Student: What is the target?

Tutor: It is a SnoaL-like domain-containing protein from Actinomycetes, possibly just one domain of it.

Student: And the site? Here are the sequences.

Target: MSRADQIRAAVVAYVDSFNRRDRDSFLGLFADGVVQIDPVGSPPNVGRDALAAFWDNLYAQTEAVDFRIVDLFVTGDEAALLFHITQLTEGGATEVDGIDVFRVDEAGRISMVHGYSDADHVKQRGGGR

Starting minibinder: LKKGKFFYILVILIMEMLNEGMTAEEAAKEFVELMYGDASEEEKEELIAAAKKMAEKILKVRQ

Predicted complex (target, then binder):
């Protein structure tokens, strides 16, 4: 398996974990010292315990997530994911277009995630207005 | 709606309000009215407190 294939597989597994709502698979993808900043400009989440809290908060009010890979670029030890997420909640749906950038370590674990989006790429739909 | 919790992906909206020059409290109130306007007054108070803490953290990161 090439290095690029290893990195691509890590990102695909990351996306798939949300679609399957598989918390253990999600947490198993990360290096011990992972740093997540999502979105960039917000406080960082450092380490797997912080990522567990991130996951639990996301799904506390979420009925389902549809996380789509629009495109994926792998260069060096990093990947840039162009995505579209639909998050279904009791009150409606939220759609987000954005970019996640990943760094993957030599063991094939995700060591960095930086998320990019903005208000022009967030749409709220349904009764929860 | 869980007590004082909001979806982290909506942090983007709080960041926009801070970029427009709102204080953390102003941004938190605007965010909650925009996204959770139909919530009870008790739920809104909890959401505003949580959003204000997030807004304050964002401002500290920018320093």
């Amino acid at each position: 398996m090439s290095r690029a294939d290893q990195i691509r597989a890590a990102v695909v597994a990351y996306v798939d974990s949300f679609n399957r709502r598989d918390r253990d698979s999600f947490l198993g993808l990360f290096a011990d010292g992972v740093v997540q900043i999502d979105p960039v400009g917000s406080p960082p989440n450092v380490g797997r315990d912080a990522l567990a809290a991130f996951w639990d908060n996301l799904y506390a009010q979420t009925e389902a997530v549809d996380f789509r890979i629009v495109d994926l670029f792998v260069t060096g030890d990093e990947a840039a994911l162009l995505f579209h997420i639909t998050q279904l909640t009791e009150g409606g749906a939220t759609e987000v277009d954005g970019i996640d950038v990943f760094r993957v370590d030599e063991a094939g674990r995700i060591s960095m995630v930086h998320g990019y989006s903005d208000a022009d790429h967030v749409k709220q739909r349904g009764g929860g207005r | 709606l869980k007590k004082g919790k909001f979806f982290y992906i909506l942090v983007i909206l709080i960041m926009e309000m801070l970029n427009e020059g709102m204080t953390a409290e102003e941004a938190a109130k605007e965010f909650v009215e925009l996204m959770y306007g139909d919530a009870s007054e008790e739920e809104k108070e909890e959401l505003i407190a949580a959003a204000k803490k997030m807004a304050e953290k964002i401002l500290k990161v920018r320093q």

Tutor: The site combines target helix residues F54, L58 and Q61, strand residues including F83, I85, V96 and V122, and loops around P39 and A119. The binder's first helix supplies most contacts. These structures and all effects on binding are a model's predictions, presumably reasonable but never measured.

Student: Round one brings Y8W and M17P to the binder's first helix. Y8 rests against target F54, while M17 has no steady partner. What happens?

Tutor: The modelled interface improves, and both mutations enter the working design. W8 hydrogen-bonds to target D38 and lies against F83, I85 and V96, while P17 makes no lasting contact. The larger indole plausibly fills this hydrophobic pocket better, though the pair leaves credit uncertain.

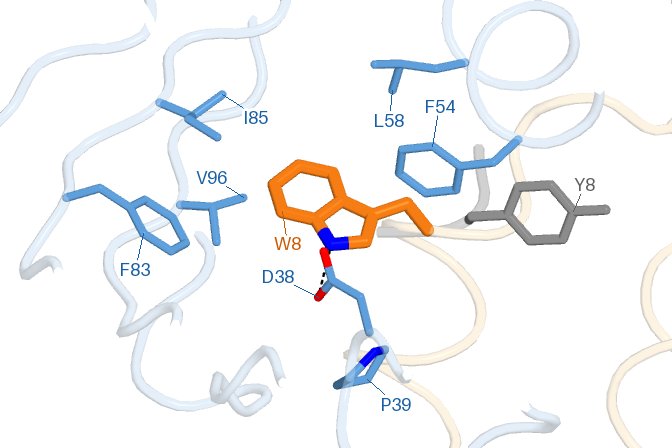
Y8W is shown near target D38, F54, F83, I85 and V96, with the old side chain gray, the new one orange and target residues blue. Only one of the repeated predictions is pictured each time, with dashes for its possible hydrogen bonds; only those that persist from model to model count as bonds in the text.

Student: Next come K5Q, L13M and I58L. In the binder, loop residue K5 grazes target N57 and Q61, L13 meets A119 and V122, and third-helix I58 brushes G41 and P43.

Tutor: Predicted affinity decreases sharply, and the binder has no reliable placement. Changing the shape of L13 may spoil its fit, but any of the three could be responsible.

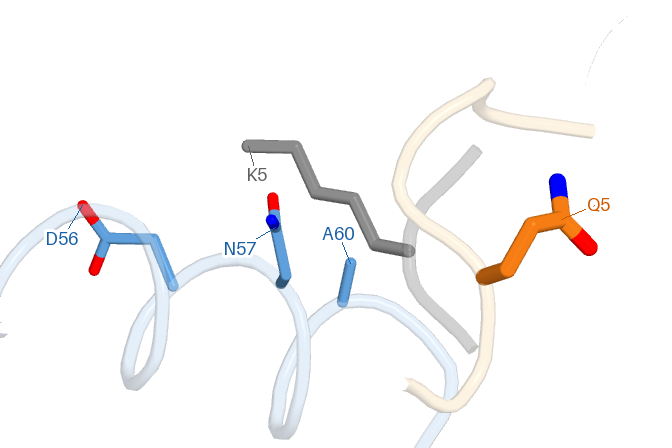
K5Q is overlaid on the earlier pose, near target D56, N57 and A60.

Student: What about K2H and K3R in the binder's opening loop? K2 just reaches target A60, and K3 has no regular contact.

Tutor: The calculation finds essentially no difference, so the working design stays. H2 has no steady partner and R3 only skims target N57, suggesting that these positions contribute little.

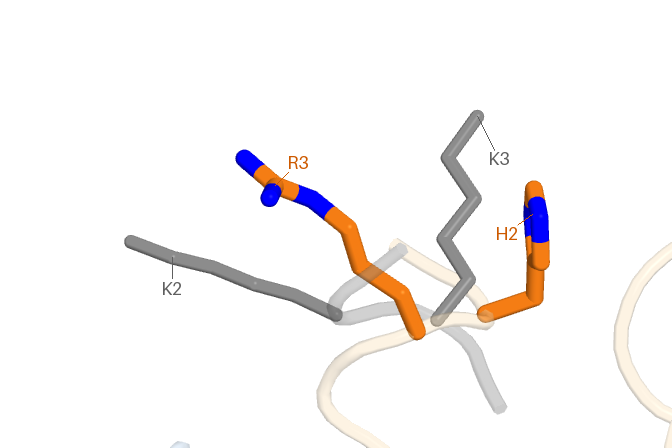
K2H and K3R are shown with the old binder overlaid on the new pose and no target residue close enough to draw.

Student: Round four is I12E. This first-helix isoleucine sits among target P39, S117, D118 and V122.

Tutor: The variant is a far poorer predicted binder, with no dependable pose. Glutamate probably pays for burying a charge, especially beside the acidic D118.

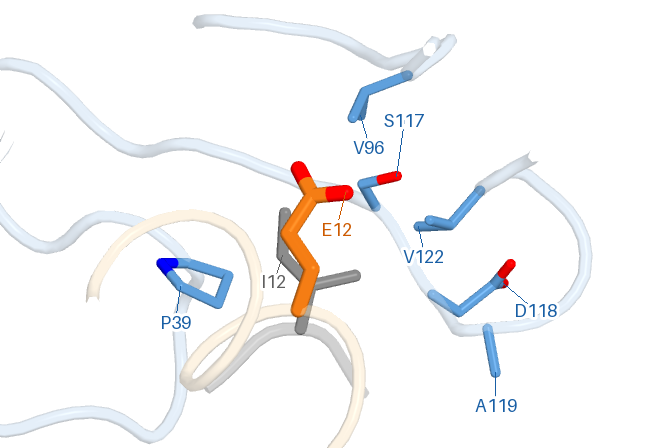
I12E is overlaid on the earlier pose, among target P39, S117, D118 and V122.

Student: And Y36F, in the binder's second helix, where the tyrosine has no steady target contact?

Tutor: It is disfavored by the calculation, and the placement becomes uncertain. Only a hydroxyl is removed, and the contacts at this stage don't explain why that matters.

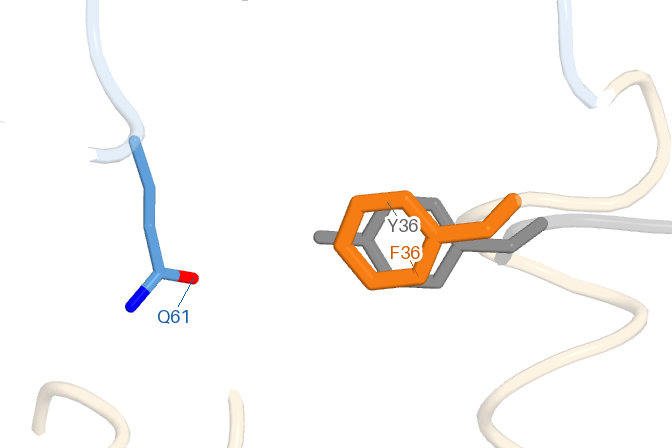
Y36F is shown with target Q61.

Student: Round six pairs K5E, at the lysine brushing target N57 and Q61, with I12Y, at the isoleucine against P39 and V122.

Tutor: The modelled interface deteriorates badly, and no trustworthy pose emerges. Tyrosine may be too bulky for the space I12 occupies, although the charge reversal at binder position 5 could contribute.

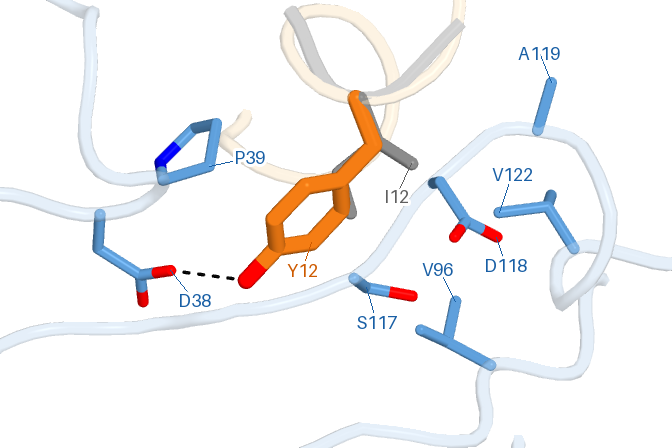
I12Y is shown among target P39, S117, D118 and V122.

Student: Then K5Y, F6H and W8M? Binder K5 and F6 lightly touch target N57 and Q61, while W8 holds the pocket and bonds to D38.

Tutor: That combination is inferior by the score and cannot be placed with confidence. Methionine lacks the indole's broad face and hydrogen-bond donor, a likely cost, though the loop mutations cloud the cause.

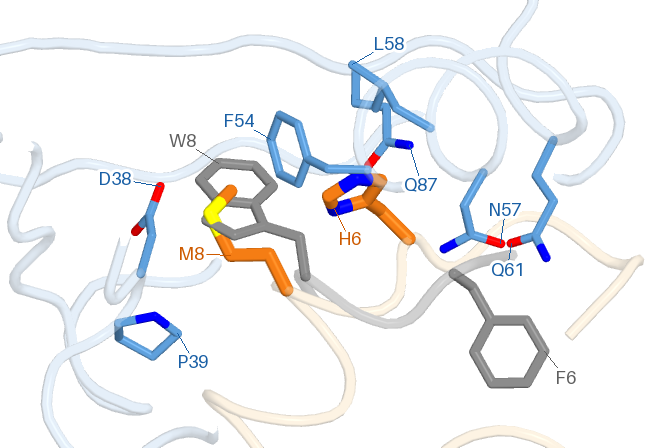
W8M and F6H are shown near target D38, F54, N57 and Q61.

Student: Round eight combines I12T, V61L and R62P. Binder I12 meets target P39 and V122; in the third helix, V61 leans on P43 and R62 grazes G41.

Tutor: Predicted affinity decreases steeply, with the pose left unresolved. Threonine offers less hydrophobic surface than isoleucine, and proline can disrupt a helix end, but their effects can't be separated here.

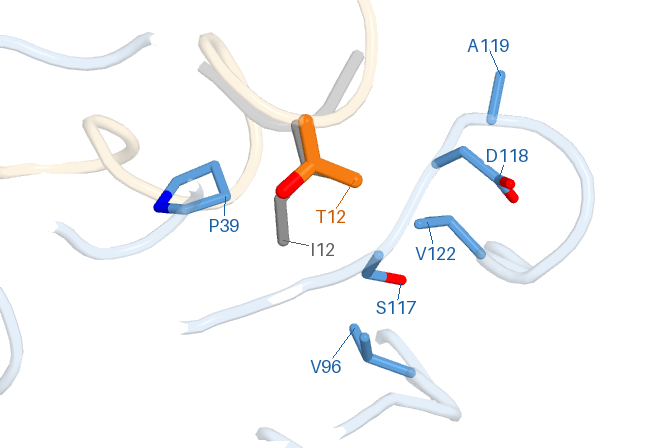
I12T is shown among target P39, S117, D118 and V122.

Student: What does W8N do alone, replacing the ring that contacts target D38, F83, I85 and V96?

Tutor: It gives a poorer predicted binder without a settled pose. Asparagine can donate a hydrogen bond, but is presumably too short and polar to fill the pocket.

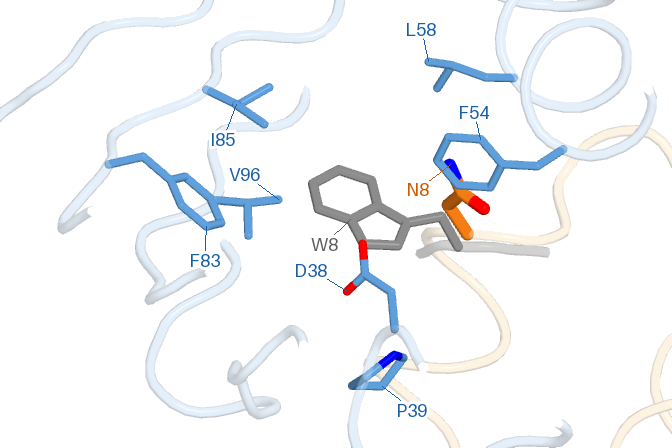
W8N is shown near target D38, F83, I85 and V96.

Student: Round ten is R62L, near the binder's end, where arginine only skims target G41.

Tutor: The calculation strongly disfavors it and finds no convincing placement. Such a faint contact doesn't account for so large a loss.

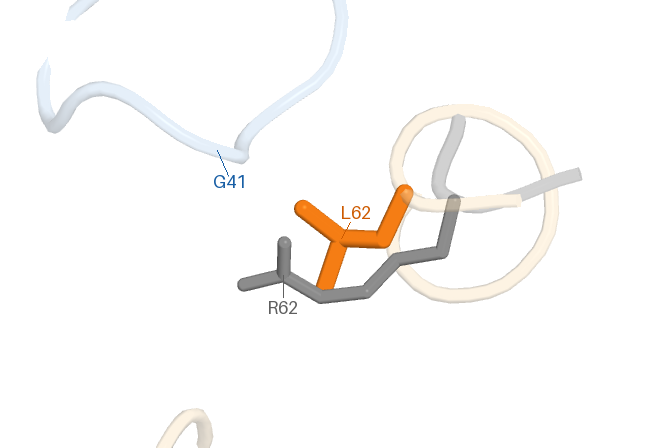
R62L is overlaid on the earlier pose, beside target G41.

Student: How about W8F with V61F? Binder W8 occupies the pocket by target D38 and F83, and V61 rests on P43.

Tutor: The modelled interface deteriorates, and the pose is in doubt. Phenylalanine at position 8 is smaller and cannot bond to D38, while at 61 it might crowd P43. Either could matter.

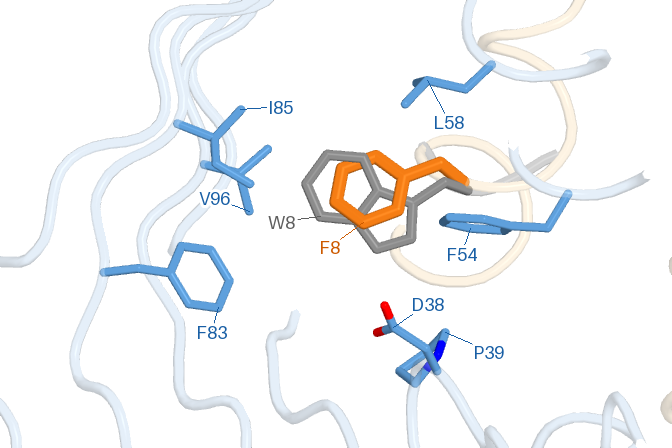
W8F is shown near target D38, F83, I85 and V96.

Student: Round twelve is W8Y, putting the original tyrosine back where tryptophan meets target D38, F83, I85 and V96.

Tutor: Predicted affinity decreases, and the binder lacks a reliable pose. Since P17 remains, this isolates tryptophan's advantage over tyrosine. The indole's size and the position of its NH seem to suit the pocket better than any alternative tried.

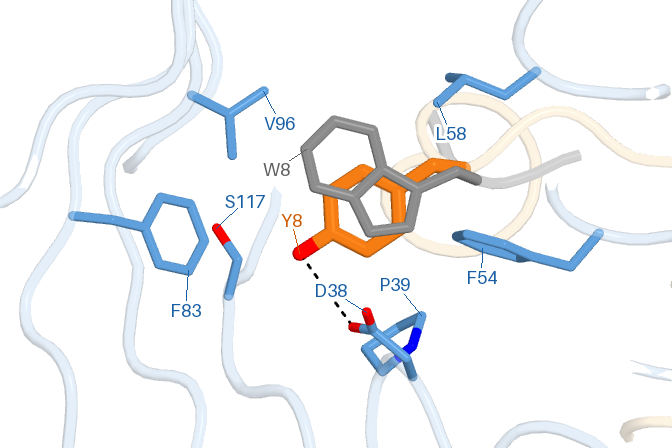
W8Y is shown near target D38, F54, F83 and V96.

Student: Next are L1N, L10E and M54K. Binder L1 and first-helix L10 currently have no steady partners, while third-helix M54 touches target P43.

Tutor: This set is superior by the score, and all three join the working design. None of the new side chains makes a steady contact, but binder F7 gains target Q61, and I9 gains Q87 and V96. Replacing hydrophobic residues with polar ones may help the binder settle, though no single mutation can be credited.

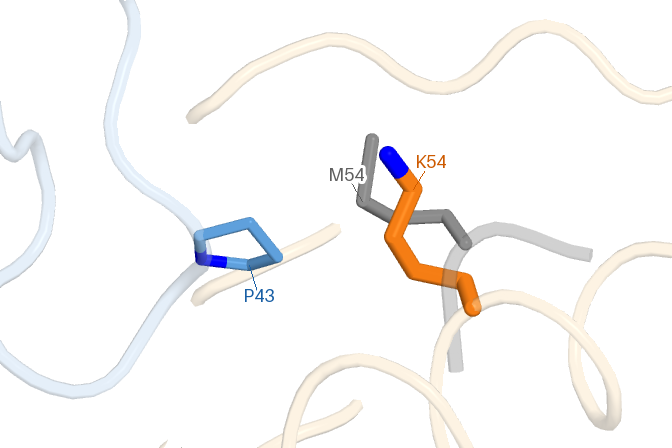
M54K is shown with target P43.

Student: Round fourteen has K5R, I12V and M35A. Binder K5 brushes target N57 and Q61, I12 contacts P39, S117, D118 and V122, and second-helix M35 lies against Q124.

Tutor: The result is a poorer predicted binder. R5 grazes N57, V12 keeps its other partners but loses V122, and A35 only skims target G127. Binder I9 picks up V122 and I58 reaches S42, apparently too little to offset the two shortened side chains.

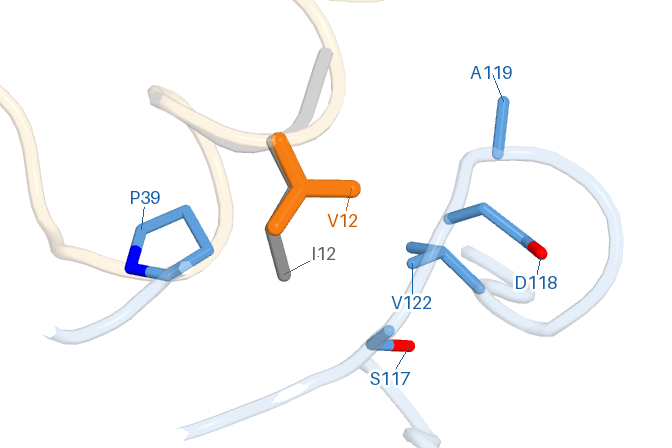
I12V is shown among target P39, S117, D118 and V122.

Student: And K2H, M35N and K57W? Binder K2 lightly touches target Q61, M35 rests on Q124, and third-helix K57 just reaches P43.

Tutor: Together they are disfavored by the calculation. W57 does settle against P43, but N35 only brushes Q124, H2 has no steady partner, and binder V61 loses target S42. Giving up methionine's long, flexible side chain may be part of the cost.

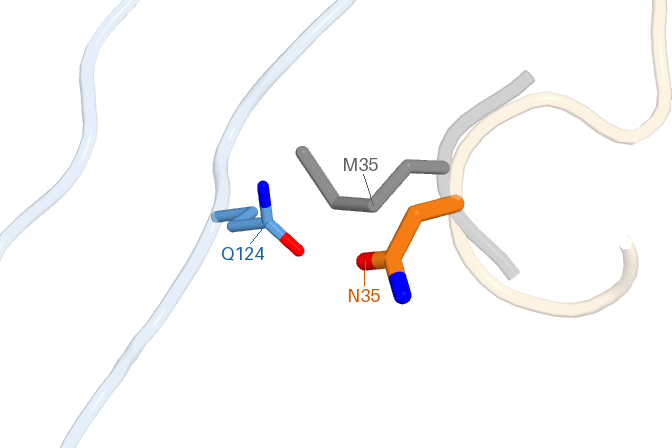
M35N is shown with target Q124.

Student: Round sixteen is F7S, in the loop just before the binder's first helix. The phenylalanine lies against target Q61 and Q87.

Tutor: The modelled interface improves greatly, and S7 is carried into the working design. Serine contacts target L58 instead, while binder I9 loses T94. Perhaps the large ring fits awkwardly between two polar glutamines, and a small residue lets the helix seat more comfortably.

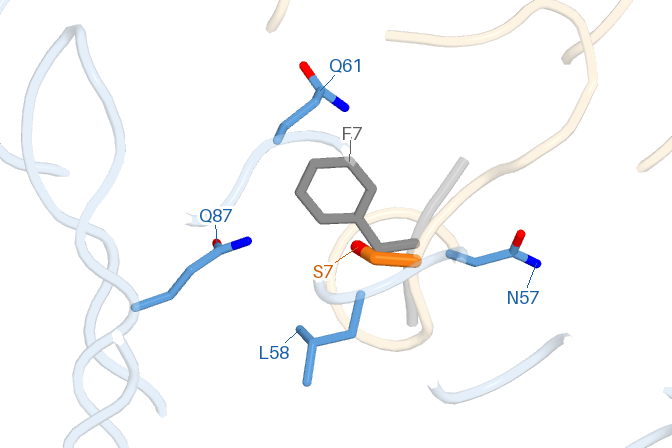
F7S is shown near target N57, L58, Q61 and Q87.

Student: What follows from K5L, S7Y and M35N? Binder K5 grazes target N57, S7 touches L58, and M35 now lies against R129.

Tutor: The variant is far inferior by the score. The pose shifts: L5 meets target T94, Y7 makes a backbone hydrogen bond to Q61, and N35 bonds to Q124. Binder G4 and F6 also gain contacts, but I9 loses Q87 and I12 loses V122. Restored bulk at position 7 may displace the helix, though three mutations share the blame.

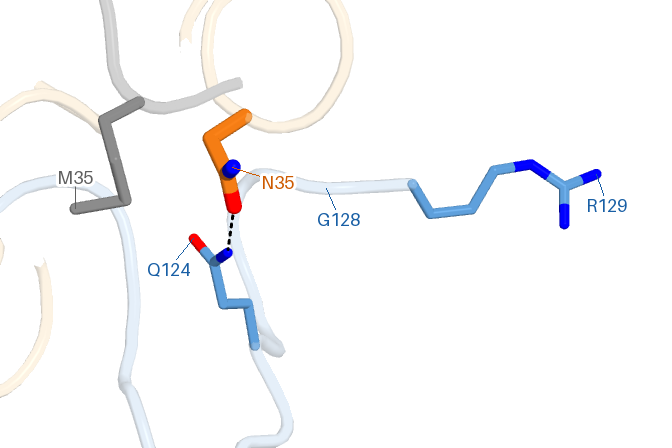
M35N is shown near target Q124, G128 and R129.

Student: Round eighteen is L13Y, at the first-helix leucine against target A119 and V122.

Tutor: Predicted affinity decreases. Y13 keeps V122 and hydrogen-bonds to Q124, but gives up A119. Binder I12 gains A119 and I9 gains T94, while S7 loses L58. Leucine's compact shape probably matters more than the added bond.

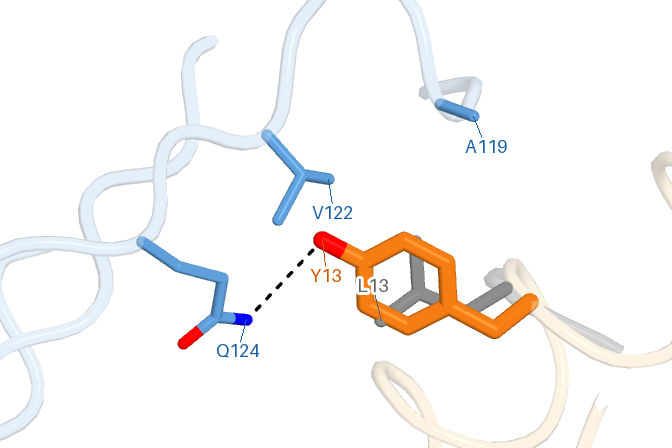
L13Y is shown near target A119, V122 and Q124.

Student: Which design is best overall?

Tutor: The one from round sixteen, carrying L1N, F7S, Y8W, L10E, M17P and M54K. It is a far better predicted binder than the start, with a confidently modelled interface.

Final sequence: NKKGKFSWIEVILIMEPLNEGMTAEEAAKEFVELMYGDASEEEKEELIAAAKKKAEKILKVRQ

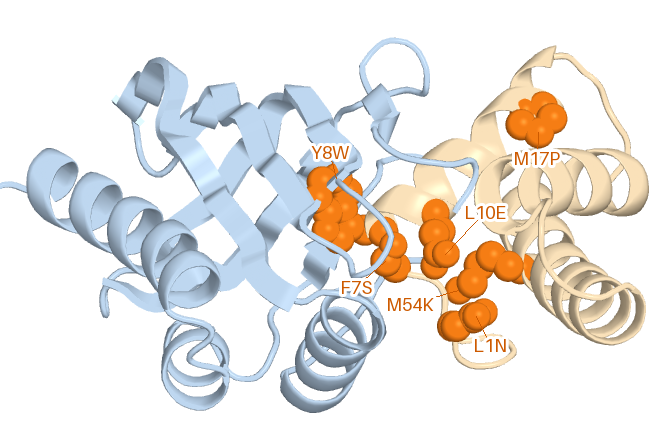
The final complex shows the target in pale blue, the binder in pale orange and the side chains that differ from the start as orange spheres.

Student: So what does this target want from a binder?

Tutor: The predictions favor a helix with well-fitted hydrophobic side chains. Binder W8 fills the pocket of target F54, F83, I85 and V96, although its earlier bond to D38 is not evident in the final model. Isoleucine suits position 12, against P39, D118 and V122, and leucine suits 13, against A119 and V122. Binder I9 covers target Q87 and V96, while V11 and M15 cover P39.

Around that core, the calculation favors a small serine at binder position 7. In the final model, binder E10 and Y36 both hydrogen-bond to target Q61, which may explain the value of that tyrosine's hydroxyl. M35 and V61 add contacts with target R129 and P43, though neither is changed alone.

The predictions argue against smaller residues at binder position 8, charge at 12, and aromatic bulk at 7 or 13. Resizing I12 and shortening M35 also look unfavorable, on evidence from combined mutations, and R62 is best kept for reasons the contacts don't reveal. An added hydrogen bond seems a poor trade for disturbing the helix's fit.